The target, a CarD family transcriptional regulator from Oceanithermus (possibly one domain of it): MAAMGFNVGDPVVYPAQGGGYIREIAEREVMGERNTYYVIELLRKPGTIMVPVEKAERLGLRPPLAGADRDALVRALGEARDLASGWPARQREIGRALSESDPLELARMLASLHRRHQLRPLSGTEHQQYRELVGILSEELALAENGDLQAAEAYLTERLNALADEA

The starting design, an 81-residue minibinder: MISREFLDRLFSILLESYIELLKSRKLPDRDVVLIIRYSDGKTKVILDFKEDEPEVEVPIKEGESIEEIAEELKRRLEEVI

This is the structural model for those sequences.
Amino acid sequence: MAAMGFNVGDPVVYPAQGGGYIREIAEREVMGERNTYYVIELLRKPGTIMVPVEKAERLGLRPPLAGADRDALVRALGEARDLASGWPARQREIGRALSESDPLELARMLASLHRRHQLRPLSGTEHQQYRELVGILSEELALAENGDLQAAEAYLTERLNALADEA
Amino acid sequence: MISREFLDRLFSILLESYIELLKSRKLPDRDVVLIIRYSDGKTKVILDFKEDEPEVEVPIKEGESIEEIAEELKRRLEEVI
């Protein structure tokens, strides 16, 4: 049984807010109560998150996907679906994926937008959503390896194009 | 641009002030994730309550003390809570 514990320097992902590295494990005492926090420096969007150590797992703090889970993420880039033809329904589909922050569903949504873009122009909003999905998934892949966002984005783009060509 | 050490001290002061505020008002114990993000000339403090994500934004002026910034952020947090 692994207690969910991270050390300084560990890569982590906080769902919906992004991922980064544990910079510090800090203690704070307030009104006689001592609490411990992970201090996380975000990789893609600059910023800092403090997450209570005792609540980290329940709040969804996790390591980046590795092994079979990473392989599943990469496979999901080939699992494009047809998005709703109507704009309001399509926006709800995209918004739900972004808010739920399940890496596999995010990958499938990216693949679905990628396929749609091959067939017709995306709207300005859809372009922003596409870039956000690329950013989120590139961050996940980068954190699993060496933190190189540019390399991860290049890999992600290459995989998307290769899988689209296999159709 | 503000230094990382300044942001770290601000973060610690805000967390302590926020916890004290919750206790002084006898508000429910809630999970709190404090996010500091910055863009050119501005710093945002985001409190993640998991249901609502209220934002409090304060520009950081040069020469402003950490205490002055924290007091302004605390005042704005009181309006959200």

The site centres on a target strand, where Thr48 and Met50 form backbone hydrogen bonds with the binder's first strand. The binder's first helix lies against target Met31, Thr48 and Met50, its loops reach target Lys55, Arg58 and Leu59, and its strands also meet target Tyr14 and Gln17.

All structures and binding outcomes here are computed, not measured. Each variant is made from the best binder so far, called the template, and compared with it.

## Variant 1: position 7

Is the variant with glutamate in place of Leu7 going to bind the target worse? No, it is predicted to bind better. Leu7, in the binder's first helix, has no lasting contact with the target. Glutamate forms a salt bridge with target Arg23 and rests against target Thr48, hydrogen bonding to it. An acid probably suits this spot because binder Arg4 also brings a positive charge close to Arg23. Elsewhere, binder Tyr38 gains a backbone hydrogen bond with target Pro46. This variant becomes the template.

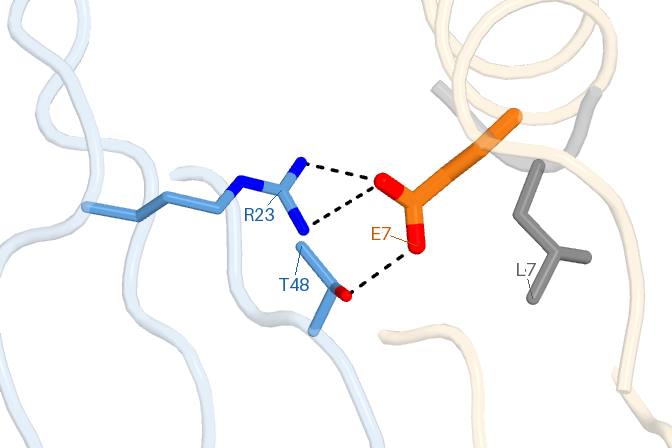
Glutamate in place of Leu7 beside target Arg23 and Thr48, with the old side chain gray, the new one orange and target residues blue. The close-ups each come from a single predicted structure, whose polar contacts are dashed; the discussion ignores those that don't recur across predictions.

## Variant 2: position 29

What verdict would you give glutamate in place of Asp29? Favourable; predicted binding goes up. Asp29, in a binder loop, forms a salt bridge with target Lys55. Glutamate carries the same charge on a longer side chain, yet holds no consistent target contact in this model, so the contacts do not explain the gain. Glu29 is carried forward.

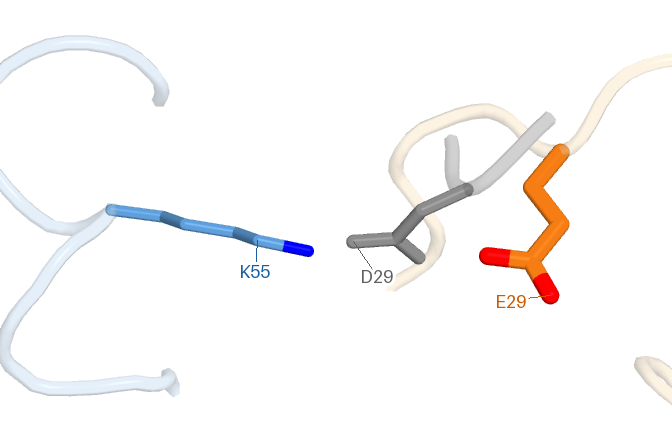
Glutamate in place of Asp29, shown with target Lys55.

## Variant 3: positions 11, 34 and 51

With leucine in place of Phe11, arginine in place of Leu34 and leucine in place of Glu51, is the binder worse than the template? Yes, it is predicted to be far worse, and it cannot be placed reliably on the target.

In the template, binder Phe11 lies against target Thr48 and Met50, binder Leu34 pairs with the backbone of Met50, and binder Glu51 has no regular partner on the target. Removing an aromatic ring and adding a charge near the same methionine may spoil a nonpolar patch, but no mutation can be blamed individually. The template stays.

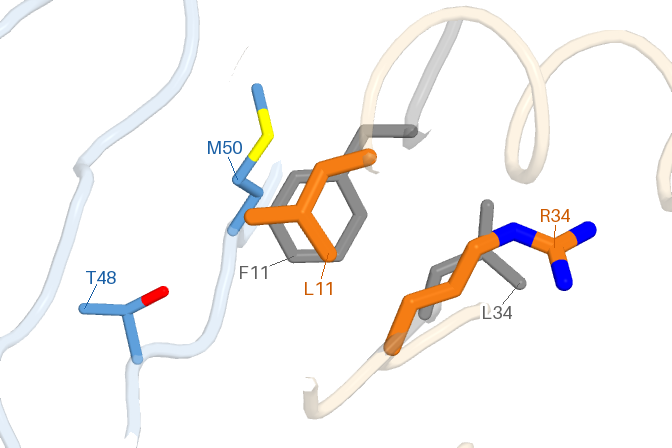
Arginine in place of Leu34 and leucine in place of Phe11, with target Thr48 and Met50.

## Variant 4: positions 15, 36 and 55

Do isoleucine in place of Leu15, valine in place of Ile36 and serine in place of Glu55 enhance binding? No, predicted binding is about the same. In the binder's helix, Ile15 keeps the contact with target Val30 and adds target Tyr37. Binder Val36 preserves the backbone hydrogen bond with target Thr48, while the short Ser55 only grazes target Gln17, to which glutamate makes a hydrogen bond. These changes may offset one another, or each may matter little. None is kept.

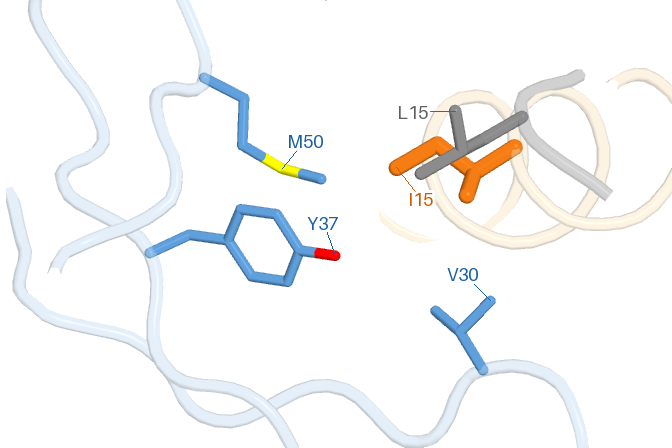
Isoleucine in place of Leu15, with target Val30, Tyr37 and Met50.

## Variant 5: position 38

Does phenylalanine in place of Tyr38 give better affinity than the template has? No, predicted affinity is poorer. At this position in the binder's first strand, both residues lie against target Pro46 and Gly47 and make a backbone hydrogen bond with Pro46. Only the hydroxyl is removed, and the contacts do not show why that matters. The template keeps tyrosine.

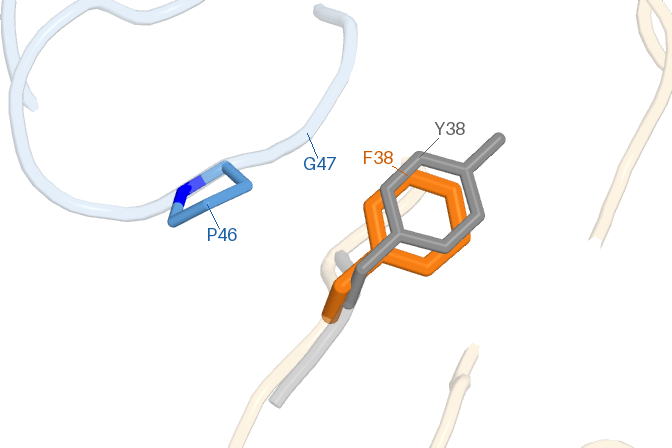
Phenylalanine in place of Tyr38, with target Pro46 and Gly47.

## Variant 6: positions 33, 34 and 36

Would you regret ordering alanine in place of Val33, phenylalanine in place of Leu34 and valine in place of Ile36? No, the set improves predicted binding. All three sit in the binder's first strand. Ala33 still touches target Tyr14, and Phe34 and Val36 retain their backbone hydrogen bonds with target Met50 and Thr48.

The new ring also reaches target Tyr37. In the binder's helix, Ser12 gains a hydrogen bond to target Arg28 and Leu15 settles against target Arg28 and Met50, although Glu16 leaves target Met31. Fuller nonpolar packing is a plausible cause, but the credit belongs to the set, which enters the template.

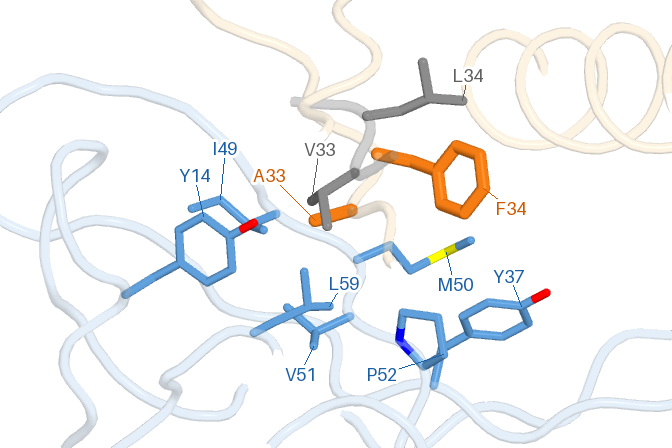
Alanine in place of Val33 and phenylalanine in place of Leu34, with target residues including Tyr14, Tyr37 and Met50.

## Variant 7: positions 38 and 46

Is the variant with glutamate in place of Tyr38 and arginine in place of Ile46 going to bind worse? No, the prediction is that it binds better. Binder Glu38 gives up the ring's packing against target Pro46 and Gly47 but keeps the backbone hydrogen bond. In the binder's second strand, where isoleucine has no stable target contact, the long, polar Arg46 hydrogen bonds to target Gln17.

Binder Glu53 also gains a hydrogen bond to Gln17 as binder Arg37 loses one, and binder Asp8 gains a backbone hydrogen bond to target Arg28. The new polar contacts may outweigh the lost packing, though neither mutation is tested alone. Both are carried forward.

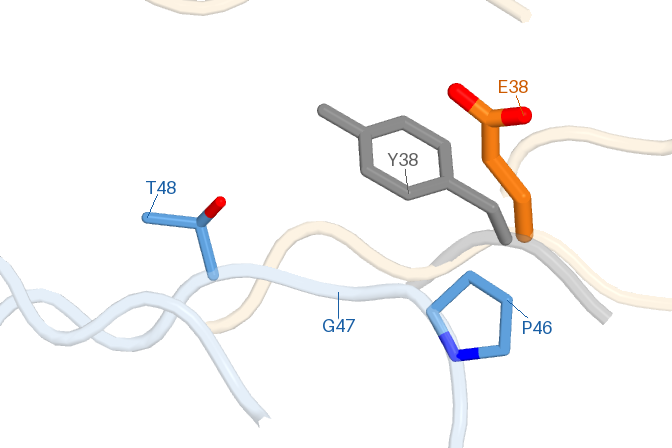
Glutamate in place of Tyr38, with target Pro46, Gly47 and Thr48.

## Variant 8: position 20

What is your verdict on arginine in place of Glu20? Unfavourable; computed binding goes down. Either side chain rests on target Met31 from the binder's helix, so the local contact does not explain the cost of reversing the charge. Farther away, binder Arg46 and Glu53 lose their hydrogen bonds to target Gln17 as binder Arg37 takes over, and binder Ala33 leaves target Val51. Glu20 stays.

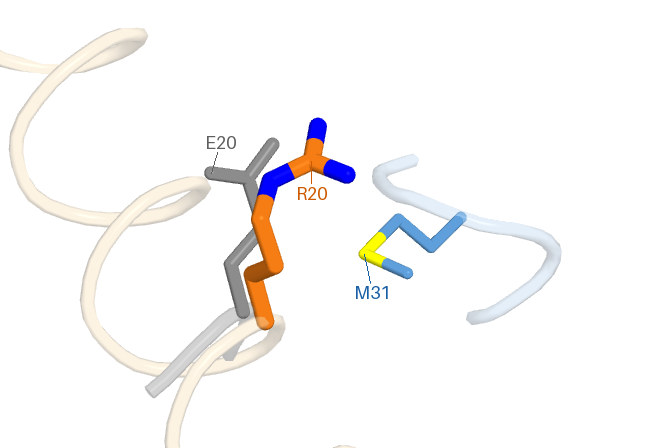
Arginine in place of Glu20, with target Met31.

## Variant 9: position 34

Is the variant with alanine in place of Phe34 worse at binding than the template? Yes, it is predicted to be much worse. The backbone hydrogen bond with target Met50 survives, but a methyl group does not reproduce the ring's packing against that residue. Binder Leu15 also loses touch with target Arg28. This suggests that the side chain at position 34 supports the interface beyond what strand pairing provides. The mutation is dropped.

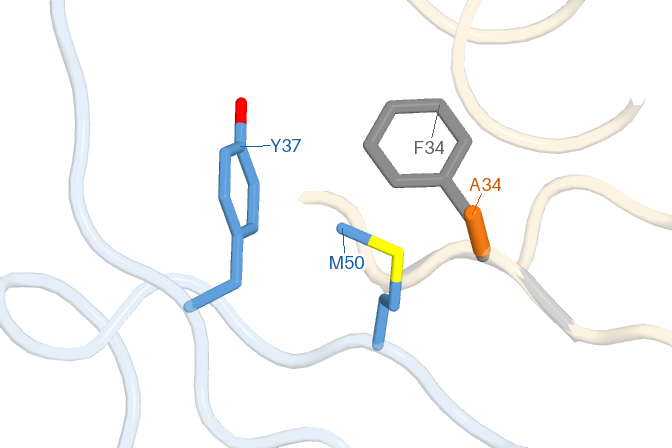
Alanine in place of Phe34, with target Tyr37 and Met50.

## Variant 10: positions 31 and 50

Do alanine in place of Asp31 and arginine in place of Lys50 enhance binding? No, they sharply reduce predicted binding. Both sit in binder loops. Asp31 forms salt bridges with target Lys55 and Arg58, and alanine stays against these residues without pairing with their charges. Binder Arg50 keeps lysine's contact with target Leu59, adds a hydrogen bond to its backbone and reaches target Pro15. The lost salt bridges seem the likelier cause, though the pair does not isolate it. The template is unchanged.

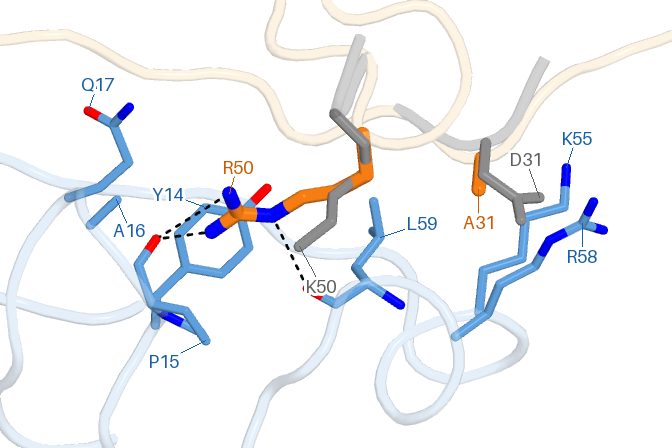
Alanine in place of Asp31 and arginine in place of Lys50, with target residues including Pro15, Lys55, Arg58 and Leu59.

## Variant 11: positions 19, 31 and 50

Does leucine in place of Ile19, together with alanine in place of Asp31 and arginine in place of Lys50, give better affinity than the template has? No, modelled affinity is far poorer. In the binder's helix, Ile19 touches target Val30 and Met31, whereas leucine reaches only Val30. Binder Arg50 spreads over target Tyr14, Pro15 and Leu59, but the salt bridges from binder position 31 are again missing. The extra packing apparently cannot make up for the losses, and none of these mutations is kept.

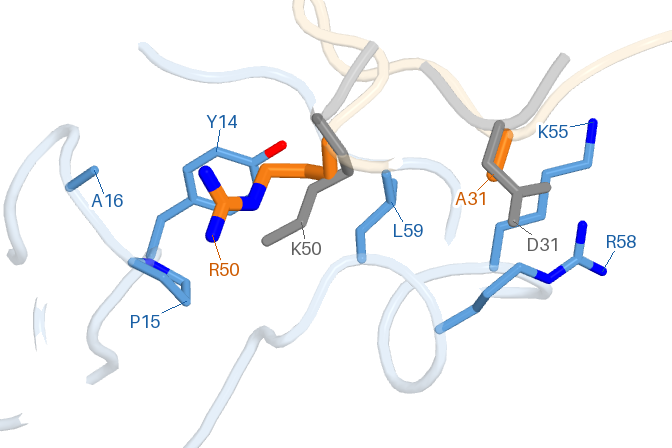
Alanine in place of Asp31 and arginine in place of Lys50, with target residues including Tyr14, Lys55, Arg58 and Leu59.

## Variant 12: position 31

Is tryptophan in place of Asp31 something you would regret ordering? Probably; predicted binding gets much worse. The large ring lies against target Pro52 and Lys55, but the salt bridges to target Lys55 and Arg58 disappear, along with the contact with target Leu59. This single mutation suggests that bulk is a poor substitute for negative charge beside these basic residues. The template keeps aspartate.

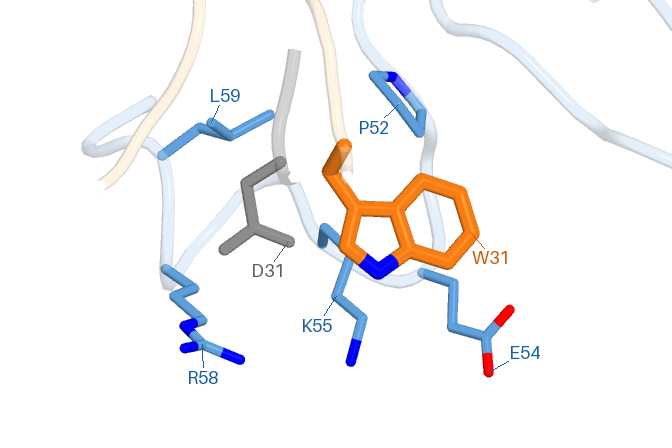
Tryptophan in place of Asp31, with target Pro52, Glu54, Lys55, Arg58 and Leu59.

## Variant 13: position 34

Is the variant with methionine in place of Phe34 going to bind worse? Yes, it is expected to bind far worse. Methionine is nonpolar and fairly large, yet like alanine it keeps the backbone hydrogen bond with target Met50 and loses the packing. In the binder's helix, Phe11 parts from target Thr48 and Leu15 from target Arg28. A flexible chain probably fills this space less well than a flat, rigid ring. Phe34 stays.

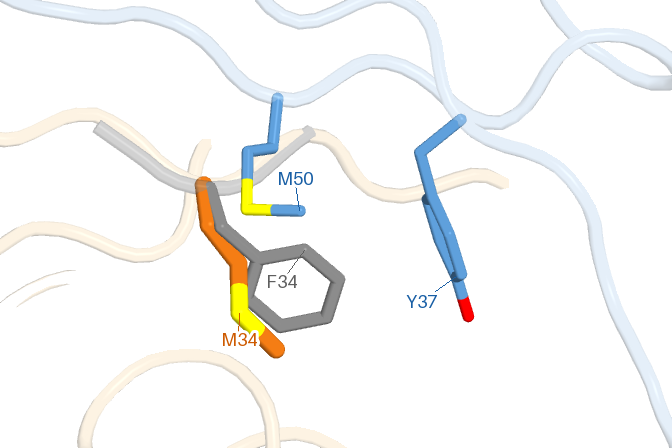
Methionine in place of Phe34, with target Tyr37 and Met50.

## Variant 14: position 31

How would you judge proline in place of Asp31? Unfavourable; predicted binding falls steeply. Proline touches target Lys55, Arg58 and Leu59 but cannot form salt bridges. It may also constrain the binder's loop, though the missing charge is the simplest explanation that covers alanine and tryptophan too. The mutation is dropped.

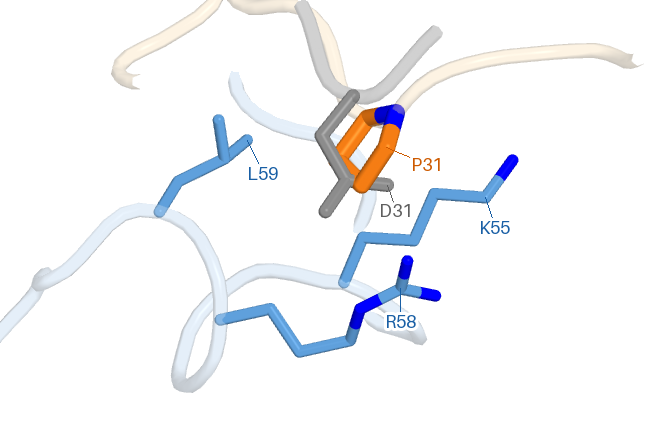
Proline in place of Asp31, with target Lys55, Arg58 and Leu59.

## Variant 15: positions 32 and 46

With methionine in place of Val32 and glutamine in place of Arg46, is the binder worse than the template? Yes, computed binding is far weaker. Binder loop position 32 only brushes target Pro52 and Leu59 with either side chain. Binder Gln46, shorter than arginine, loses the hydrogen bond to target Gln17, and binder Asp8 loses its backbone hydrogen bond to target Arg28. These losses may contribute, but the effects of the two mutations cannot be separated. Neither is kept.

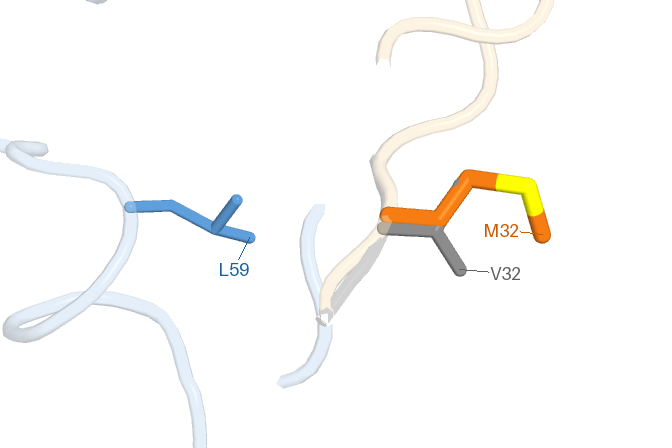
Methionine in place of Val32, with target Leu59.

## Variant 16: position 34

Does aspartate in place of Phe34 enhance binding? No, it greatly reduces predicted binding, and no trustworthy bound arrangement emerges. The ring that lies against target Met50 gives way to a short, charged side chain, which is probably costly to bury and is generally a poor strand former. The variant carrying arginine here also lacks a reliable placement, consistent with a site that disfavours charge. The template stays.

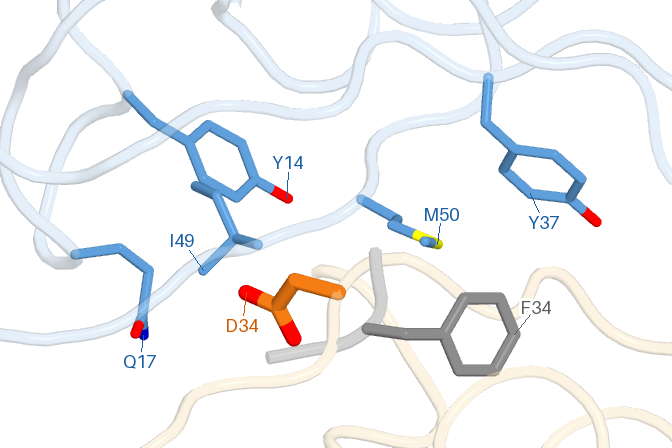
Aspartate in place of Phe34, with target residues including Tyr37, Ile49 and Met50.

## What the target wants

The best design is variant 7, predicted to bind far better than the start, with a confidently modelled interface: MISREFEDRLFSILLESYIELLKSRKLPERDVAFIVRESDGKTKVRLDFKEDEPEVEVPIKEGESIEEIAEELKRRLEEVI

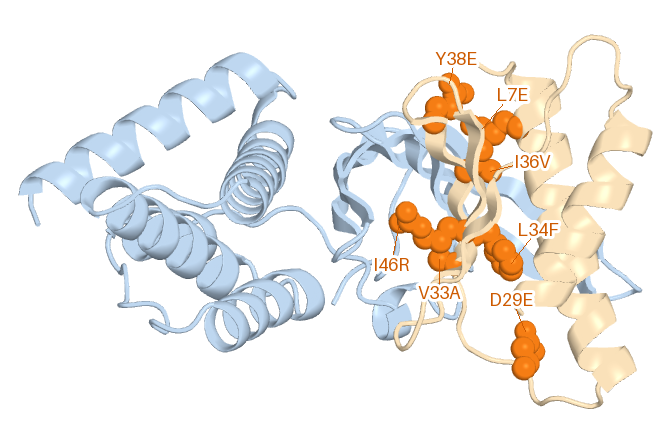
The whole final complex, with the target pale blue, the binder pale orange and the side chains that differ from the start as orange spheres.

This binder carries Glu7, Glu29, Ala33, Phe34, Val36, Glu38 and Arg46 as its mutations. The predictions favour a binder strand whose positions 34, 36 and 38 pair with the backbone of target Met50, Thr48 and Pro46. Phenylalanine is the best residue tried at binder position 34. Beside it, the binder's nonpolar helix residues Phe11, Leu15 and Ile19 cover target Met50, Tyr37, Val30 and Met31.

Around that core, the predictions favour binder acids facing the target's basic residues: Glu7 for target Arg23, and Asp31 for target Lys55 and Arg58. Binder Glu29 is also favoured, and in the final model it does form a salt bridge with Lys55. Binder Arg46 offers a long hydrogen bond donor to target Gln17, though its support comes only from paired mutations.

On these predictions, avoid alanine, methionine or a charge at binder position 34, the loss of the acid at 31, and arginine at 20. Added packing near the target's basic patch is not expected to repay the loss of its salt bridges.